# Fitting a minibinder to a DUF4265 domain-containing protein

The site on this target, a DUF4265 domain-containing protein from Stenotrophomonas, poses a problem of mixed chemistry. Acidic side chains, which are costly to remove from water, lie close to aromatic and aliphatic ones on its strands and loops. A 91-residue minibinder has to settle against this varied surface.

Target sequence: MNKAEYVKVAFKLPRGDDGYPPVDWENLWAIPLSDGSYLVDSVPFYVKLISSGDVVAASHVDGQLTFQNFLAAGGHSTVRVIVYEVDRVAELRSKLSGLGCATELSNVPSFFSVDVPPDVNLSAVVNFLERFAGQGVLDYEEASIQHDNGDVLAVDVE

Starting binder sequence: RRRLRREEARRYFDALRRLKIRIFERVTGIEVDEDFFFDEDDEGLSGEELFERLRRRREDLFGSPEQRRLRRAFSFALLMARVIVDEELAR

A model of the two together, with the target as the first chain:
């Protein structure tokens, strides 16, 4: 894919006085569409309820292309993973890639985001994460779940 | 291994407590009390001892199958808060 068309869309984060999220803005890469909307092509670390593959509205505010409104779901789910020991991060990312996920490293070495495309079995990804969480290797949170409920239970199947 | 001074240690744990609560609330949308992660027995524990105590507390609070997201949010908040605070102290 030619990256010459990529732009950054800035998302305002609800950062309170307690330091989380640890930044005031998160920029996501997006592809401008012909109708003037934007196709998100980053895996968010802090933005809630937005996944790679979603379509959003954005406009320039003070010289910055800024998120305005969610337009359409792309069917991707987003999970955020924090790893107890940083030297396990590469292994875990490799295993998630083997399941068909994309991952992005944050500037916090033990923290990465996971994109689960619509054609990837979310139950398999959740079972993988639960296994390693049960071993005390990682913990995770579900930031945006867009997969249909046919492959993922609303509760743990342990 | 370096020891924290008494005042430095108190500031570190106060920062962790506040940040754990904020992360849990932001992830889940559920407001919790200042004492949600606090236990009087936690003072003086080693990092390993505290970790195991918090894991048991998590299971006591959110042990049912339908509470998976809350269990993960609890532990996510603990670890993410530590990483953020440790990064701030390293500056």
């Amino acid at each position: 894919m030619n990256k010459a068309e990529y732009v950054k869309v800035a998302f305002k984060l609800p950062r309170g006085d307690d330091g989380y999220p640890p930044v005031d803005w998160e920029n996501l890469w997006a592809i401008p569409l012909s109708d003037g909307s934007y196709l998100v092509d980053s895996v968010p670390f802090y933005v809630k309820l937005i996944s790679s593959g979603d379509v959003v509205a954005a406009s320039h505010v003070d010289g910055q292309l800024t998120f305005q409104n969610f337009l359409a779901a792309g069917g991707h789910s987003t999970v955020r993973v924090i790893v107890y020991e940083v030297d396990r991060v590469a292994e875990l990312r490799s295993k998630l890639s083997g399941l068909g996920c994309a991952t992005e490293l944050s500037n916090v070495p033990s923290f990465f985001s996971v994109d689960v495309p619509p054609d990837v079995n979310l139950s398999a990804v959740v079972n993988f994460l639960e296994r390693f969480a049960g071993q005390g290797v990682l913990d995770y949170e579900e930031a945006s779940i867009q997969h249909d409920n046919g492959d993922v239970l609303a509760v743990d199947v342990e | 291994r370096r020891r924290l001074r008494r005042e430095e240690a108190r500031r570190y744990f106060d920062a962790l407590r506040r940040l754990k609560i904020r992360i849990f609330e932001r992830v889940t949308g559920i407001e919790v009390d200042e004492d949600f992660f606090f236990d009087e027995d936690d003072e003086g524990l080693s990092g390993e001892e505290l970790f195991e105590r918090l894991r048991r507390r998590r299971e006591d609070l959110f042990g049912s199958p339908e509470q998976r997201r809350l269990r993960r949010a609890f532990s996510f908040a603990l670890l993410m808060a530590r990483v953020i605070v440790d990064e701030e102290l390293a500056r």

All structures here are computer models, and each effect on binding is predicted from them rather than measured.

At the start, binder helix 1 lies along the target loop carrying Asp18 and Tyr20. Helix 4 crosses the target's Ile82 and Phe111 and reaches its Glu130, Asp139 and Glu142. Each design is made from, and compared with, the parent sequence, meaning the best one so far.

## Arg82→Gln

Should this design bind worse than the parent sequence?

Prediction: Yes, far worse. Binder Arg82, on helix 4, has no steady partner on the target, yet the glutamine design cannot be placed reliably. The contacts do not explain the loss.

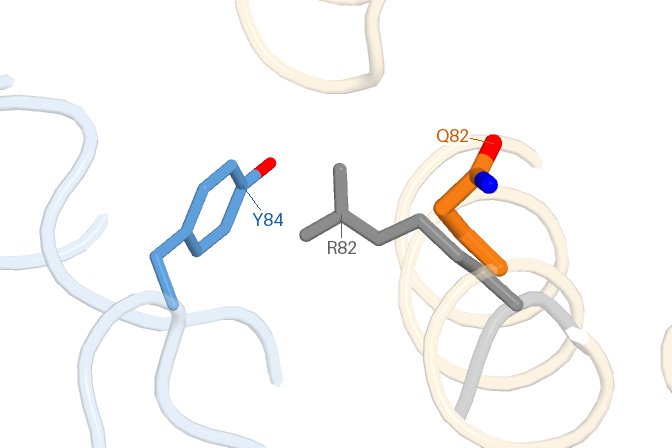
Arg82→Gln laid onto the parent's pose near target Tyr84, with the old side chain gray, the new one orange and the target blue. In every panel, a dashed line is a polar contact in that particular model; the text counts only contacts that most of the models share.

## Glu66→Lys + Arg72→Gln

Is binding impaired by this pair?

Prediction: Yes, severely. In the parent, binder loop residue Glu66 touches target Val155, while Arg72 on helix 4 forms salt bridges with target Glu130 and Asp139 and rests against Ala133 and Tyr140. The new design has no dependable binding arrangement. Neutral glutamine cannot form those salt bridges, a plausible cause, though the charge reversal at 66 may contribute.

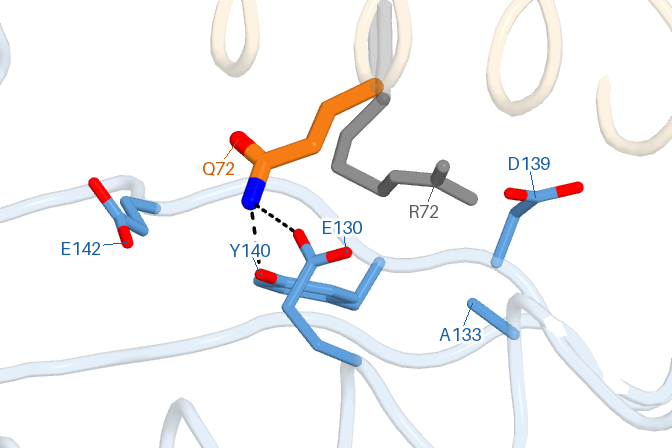
Arg72→Gln beside target Glu130, Ala133, Asp139 and Tyr140.

## Arg68→Leu

Is leucine here harmful or helpful?

Prediction: Harmful, apparently. Binder Arg68, on helix 4, lies against target Val126 and Glu130, hydrogen-bonds to Tyr140 and forms a salt bridge with Glu142. Leucine keeps only the Glu130 contact, suggesting that a shorter, nonpolar side chain is a poor match for this acidic patch.

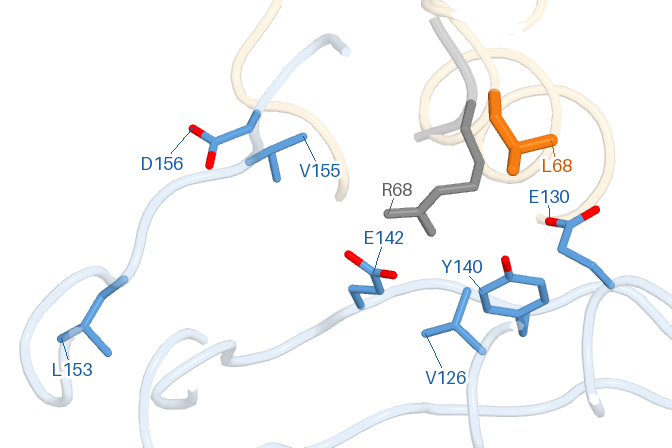
Arg68→Leu among target Val126, Glu130, Tyr140 and Glu142.

## Ile84→Met

In which direction does this replacement push binding?

Prediction: Upward. Both side chains at this helix 4 position contact target Tyr20, while binder Leu19 and Met80 lose their packing against that ring. Unbranched, flexible methionine may fit it more comfortably, though the contacts alone do not explain the gain. Met84 joins the parent sequence.

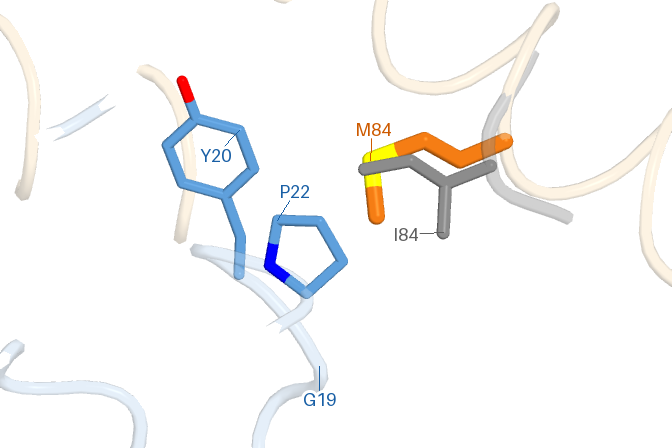
Ile84→Met beside target Gly19, Tyr20 and Pro22.

## Arg68→Asn

With asparagine here, would the binder hold the target more firmly?

Prediction: No, far less firmly. Asparagine only grazes target Glu130, giving up arginine's links to Val126, Tyr140 and Glu142. Binder Arg72 also loses its salt bridge to target Asp139, and new contacts elsewhere do not compensate. Polarity without length or charge seems insufficient.

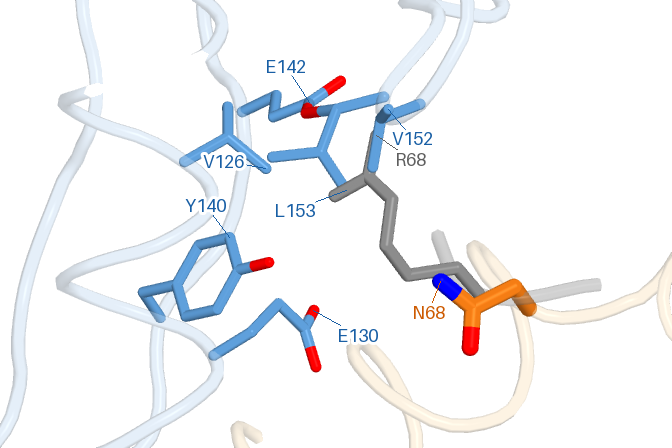
Arg68→Asn with target Val126, Glu130, Tyr140 and Glu142.

## Arg72→Lys + Ser75→Lys

Should we expect weaker binding with these two lysines?

Prediction: Yes, much weaker. In the parent's helix 4, Arg72 bridges target Glu130 and Asp139, and Ser75 sits against that same aspartate. The new design yields no trustworthy complex. Lysine retains the charge at 72 but lacks arginine's broad hydrogen-bonding group, and at 75 it may cause crowding. Either could be responsible.

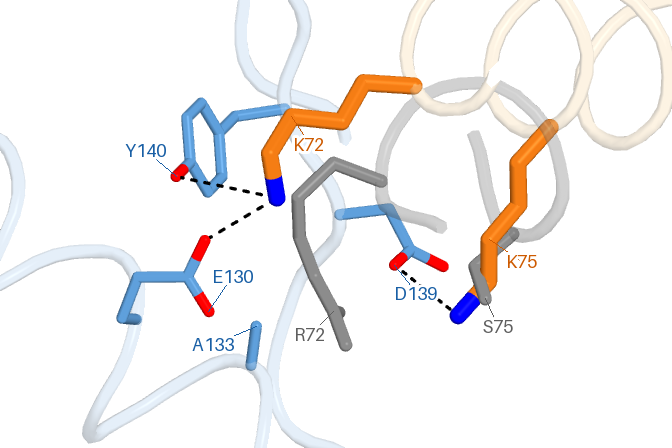
Arg72→Lys + Ser75→Lys near target Glu130, Ala133, Asp139 and Tyr140.

## Arg68→Asn + Phe76→Trp

Does this combination impair binding?

Prediction: Yes, greatly. Binder Phe76, on helix 4, nestles among target Ile82, Phe111, Asp139, Tyr140 and Glu141. After the replacements, the binder's placement is uncertain. Tryptophan might be too large, but Asn68 is already very damaging alone, so the ring's own effect is unknown.

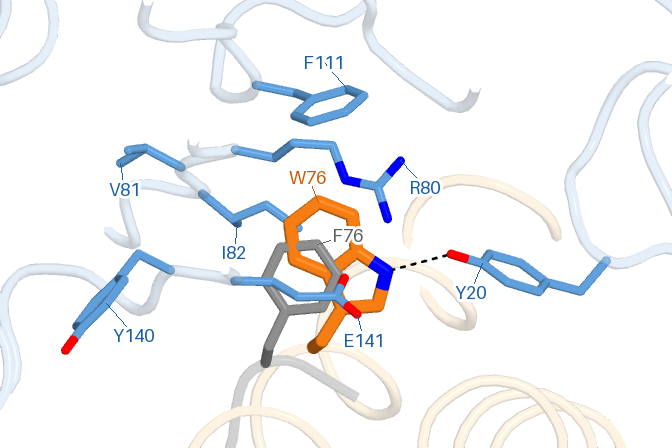
Phe76→Trp among target Ile82, Phe111, Tyr140 and Glu141.

## Ser75→Asn + Met80→Tyr

Do these helix 4 replacements help or harm?

Prediction: They appear to harm. Binder Asn75 keeps serine's contact with target Asp139. Tyr80 keeps methionine's contacts with target Ile82 and Phe111, adds Tyr20 and Pro22, and hydrogen-bonds to Tyr46. However, the binder shifts: its Arg22 loses a salt bridge to target Asp18, and its Ile23 leaves target Tyr20. The local gains may come at the expense of helix 1.

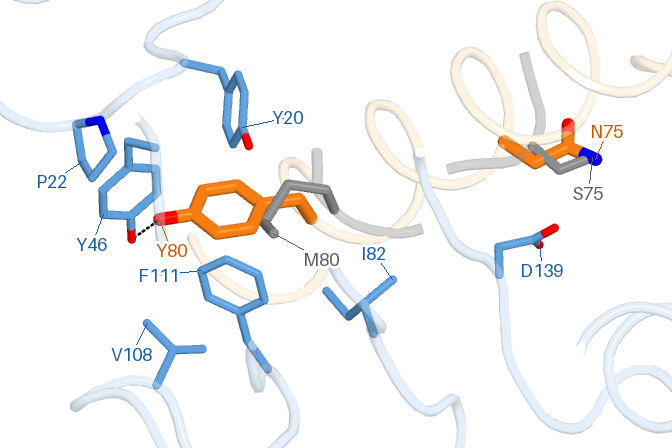
Ser75→Asn + Met80→Tyr with target Tyr20, Tyr46, Ile82, Phe111 and Asp139.

## Met84→Phe

Which way does phenylalanine here move binding?

Prediction: Sharply downward. Binder Met84 rests on target Tyr20, whereas the phenylalanine design finds no convincing fit. Since isoleucine, methionine and phenylalanine are all hydrophobic, shape and flexibility probably separate them.

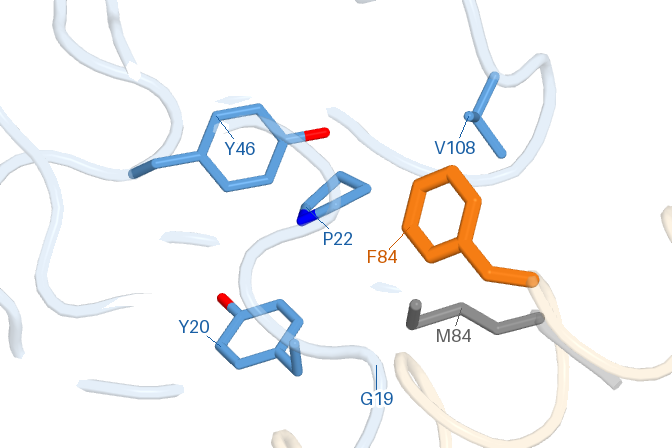
Met84→Phe near target Tyr20, Pro22, Tyr46 and Val108.

## Leu19→Gln + Leu79→Phe

Would this pair give the binder a firmer hold?

Prediction: No, a much looser one. Binder Leu19, on helix 1, only brushes the target's Asp18–Tyr20 stretch, while Leu79 on helix 4 meets target Ile82 and Tyr84. No reliable complex emerges, so the contacts cannot show whether added polarity or added bulk is at fault.

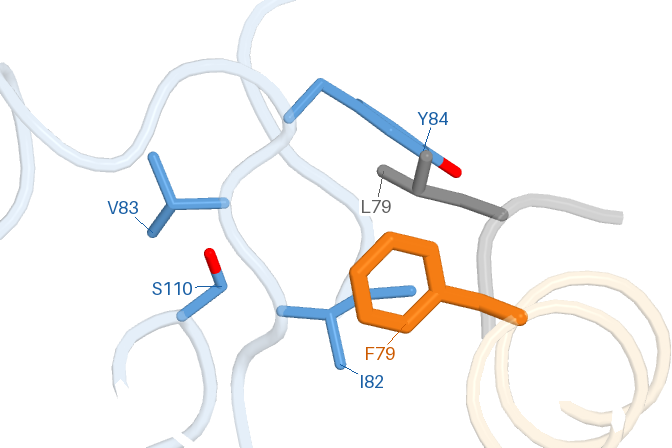
Leu79→Phe beside target Ile82, Val83, Tyr84 and Ser110.

## Arg26→Tyr + Val27→Ile

Should these helix 1 replacements make the design bind worse than its parent?

Prediction: No, it should bind better. Binder Arg26 contacts target Pro14 and Tyr20 and hydrogen-bonds to the Pro14 backbone. Tyrosine gives up that bond but spreads across target Pro14, Tyr20, Pro21 and Lys48, and bonds to the Tyr46 backbone. Binder Ile27 touches target Glu141 as valine does, and the backbone hydrogen bond to target Lys48 passes from position 27 to 26. Binder Arg68 also gains a salt bridge with target Asp156.

A flat ring plausibly suits this proline-rich loop, although neither replacement is tested alone. Both join Met84 in the parent sequence.

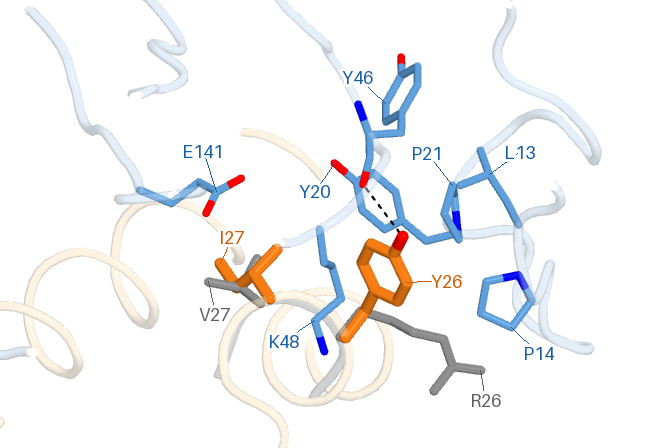
Arg26→Tyr + Val27→Ile with target Pro14, Tyr20, Pro21, Tyr46, Lys48 and Glu141.

## Arg68→Asn + Leu79→Phe

Is binding impaired when these two are combined?

Prediction: Yes, it is impaired. Binder Asn68 hydrogen-bonds to target Glu130 but loses arginine's other partners, including the salt bridges to Glu142 and Asp156. Binder Phe79 keeps target Ile82 and Tyr84 and adds Val83. The earlier designs make the missing arginine the likelier cause.

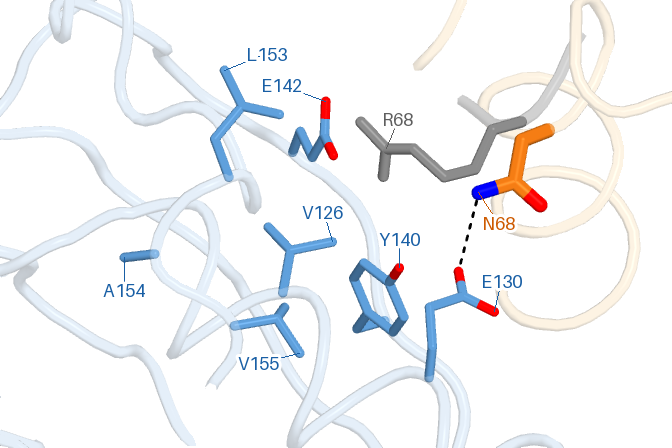
Arg68→Asn near target Val126, Glu130, Tyr140 and Glu142.

## Arg55→Lys

Is this exchange harmful or helpful?

Prediction: Neither, apparently. On binder helix 2, neither side chain steadily touches the target. The salt bridge from binder Arg68 to target Asp156 disappears, suggesting that it matters little. The parent keeps Arg55.

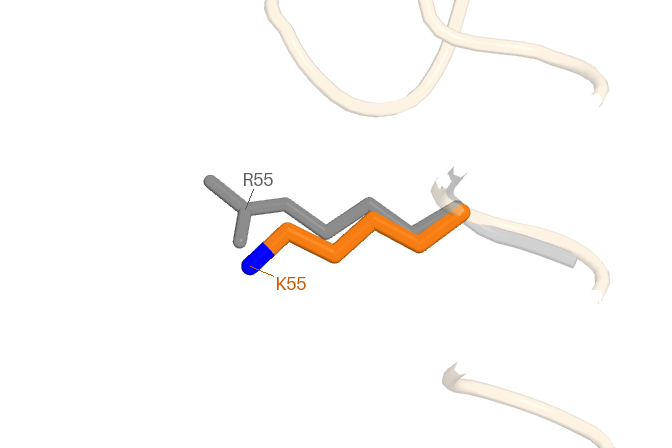
Arg55→Lys, with no target residue close enough to draw.

## Ile27→Tyr + Arg69→Ile

In which direction does this pair push binding?

Prediction: Steeply downward. Binder Ile27 touches only target Glu141. Tyrosine also reaches target Arg80 and Tyr20, hydrogen-bonding to the latter and to the Phe45 backbone. At binder position 69, on helix 4, both side chains merely skim target Glu142. The contacts do not account for the drop, though crowding at 27 or lost positive charge near the acidic patch might.

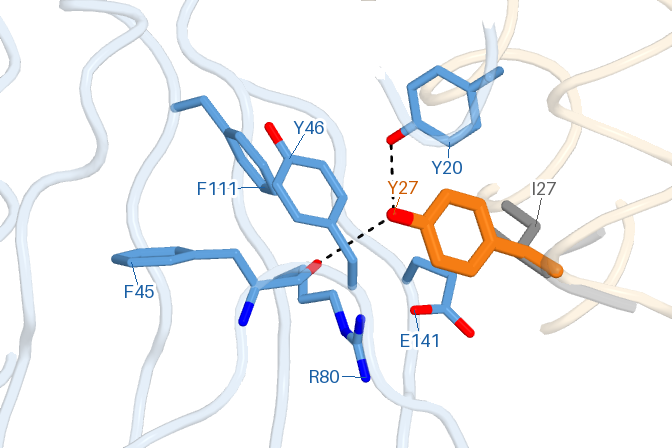
Ile27→Tyr among target Tyr20, Phe45, Arg80 and Glu141.

## Leu4→Tyr

Would tyrosine here make the binder hold on more firmly?

Prediction: No, about as firmly as before. This position, early in binder helix 1, makes no lasting target contact with either side chain. Binder Arg68 again loses target Asp156 without evident cost. The parent keeps Leu4.

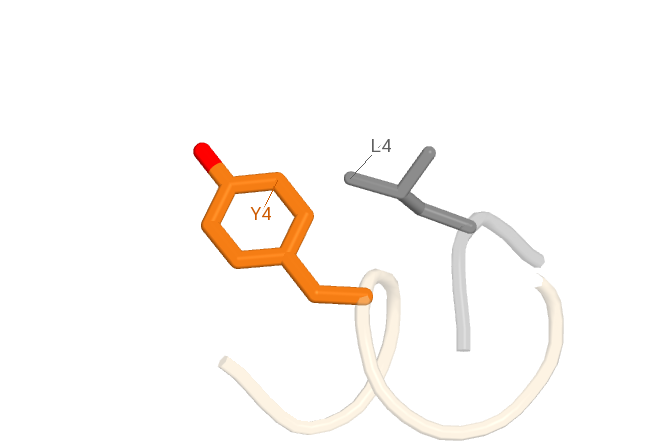
Leu4→Tyr, with no target residue near enough to show.

## Arg18→Pro + Tyr26→Leu

Should this design bind less well than the parent sequence?

Prediction: Yes, less well. Proline removes the salt bridge between binder Arg18 and target Asp18 and may distort helix 1. Binder Leu26 keeps target Tyr20 and Pro21 but loses Pro14, Tyr46 and Lys48. Either replacement could explain the decline.

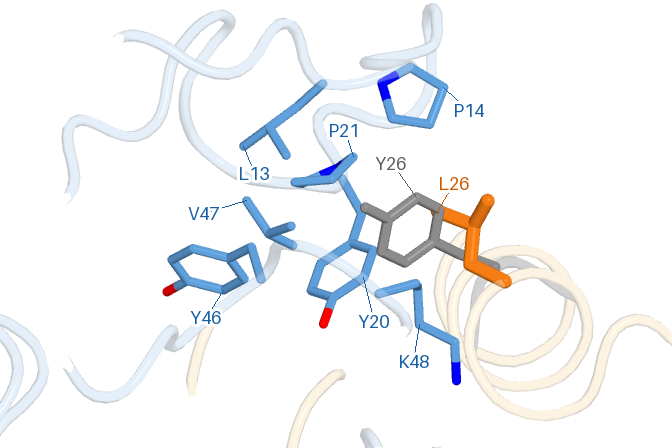
Tyr26→Leu beside target Pro14, Tyr20, Pro21, Tyr46 and Lys48.

## Tyr26→Phe

Is binding impaired by removing this hydroxyl?

Prediction: No, it is preserved. Binder Phe26 still covers target Pro14, Tyr20, Pro21 and Lys48 and keeps its backbone bond to Lys48. It touches target Tyr46 without hydrogen-bonding to it. The ring therefore seems more important than the hydroxyl. The parent retains Tyr26.

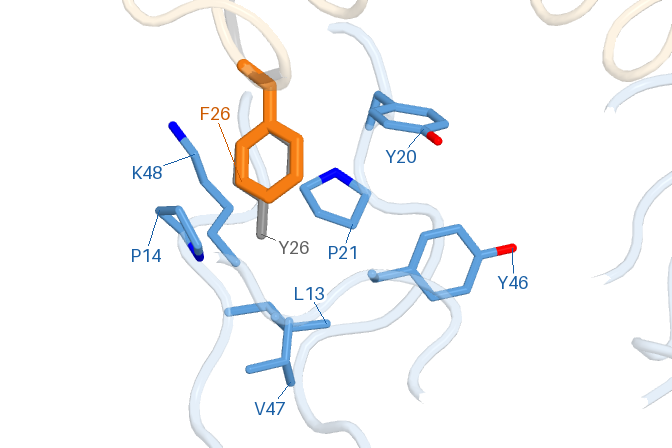
Tyr26→Phe with target Pro14, Tyr20, Pro21, Tyr46 and Lys48.

## Arg68→Val + Phe76→Lys

Are these replacements harmful or helpful?

Prediction: Very harmful, it seems. Binder Val68 scarcely reaches target Glu130 and makes none of arginine's polar links. Binder Lys76 gains a salt bridge with target Glu141 and stays against Ile82 and Phe111, but loses the ring's contacts with target Arg80, Asp139 and Tyr140. Placing a charge against nonpolar residues may add to the cost of losing Arg68.

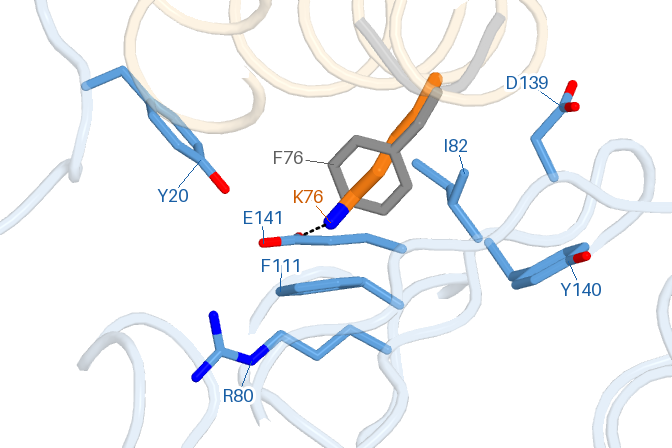
Phe76→Lys among target Arg80, Ile82, Phe111 and Glu141.

## Arg26→Tyr + Val27→Ile + Ile84→Met

The best design overall carries these three replacements. It is predicted to bind far better than the starting sequence, and its interface is modelled with confidence.

Final binder sequence: RRRLRREEARRYFDALRRLKIRIFEYITGIEVDEDFFFDEDDEGLSGEELFERLRRRREDLFGSPEQRRLRRAFSFALLMARVMVDEELAR

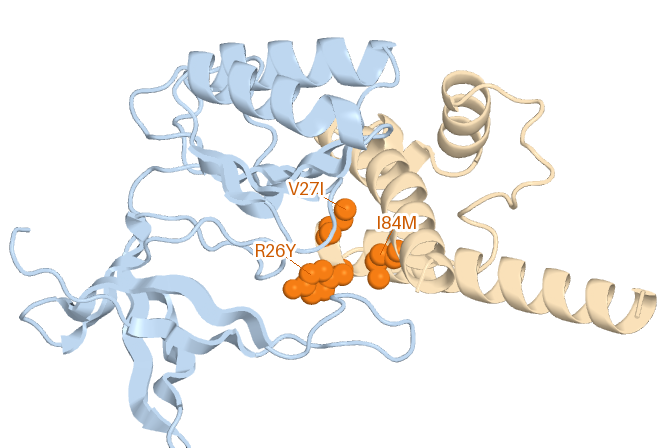
The final complex, with the target pale blue, the binder pale orange and the side chains of Arg26→Tyr + Val27→Ile + Ile84→Met as orange spheres.

## What this target wants from a binder

The predictions favor arginine at binder positions 68 and 72, facing target Glu130, Asp139 and Glu142. The evidence is firmest at 68, since 72 is only replaced in pairs. Further along helix 4, the best design keeps a small Ser75 and sets nonpolar Phe76, Leu79, Met80 and Val83 around target Ile82. At binder position 84, against target Tyr20, flexible methionine is favored over isoleucine and strongly over phenylalanine.

On helix 1, the favored combination is an aromatic ring at 26, either tyrosine or phenylalanine, with isoleucine at 27. Binder Arg18, Arg22 and Ile23 complete the contact with the target loop.

The predictions argue against short, neutral residues at 68 and against glutamine at 82, even though binder Arg82 has no steady target contact. Paired replacements also suggest caution with proline in helix 1, tyrosine at 27 or 80, and charge at 76. Extra contacts alone do not ensure better predicted binding.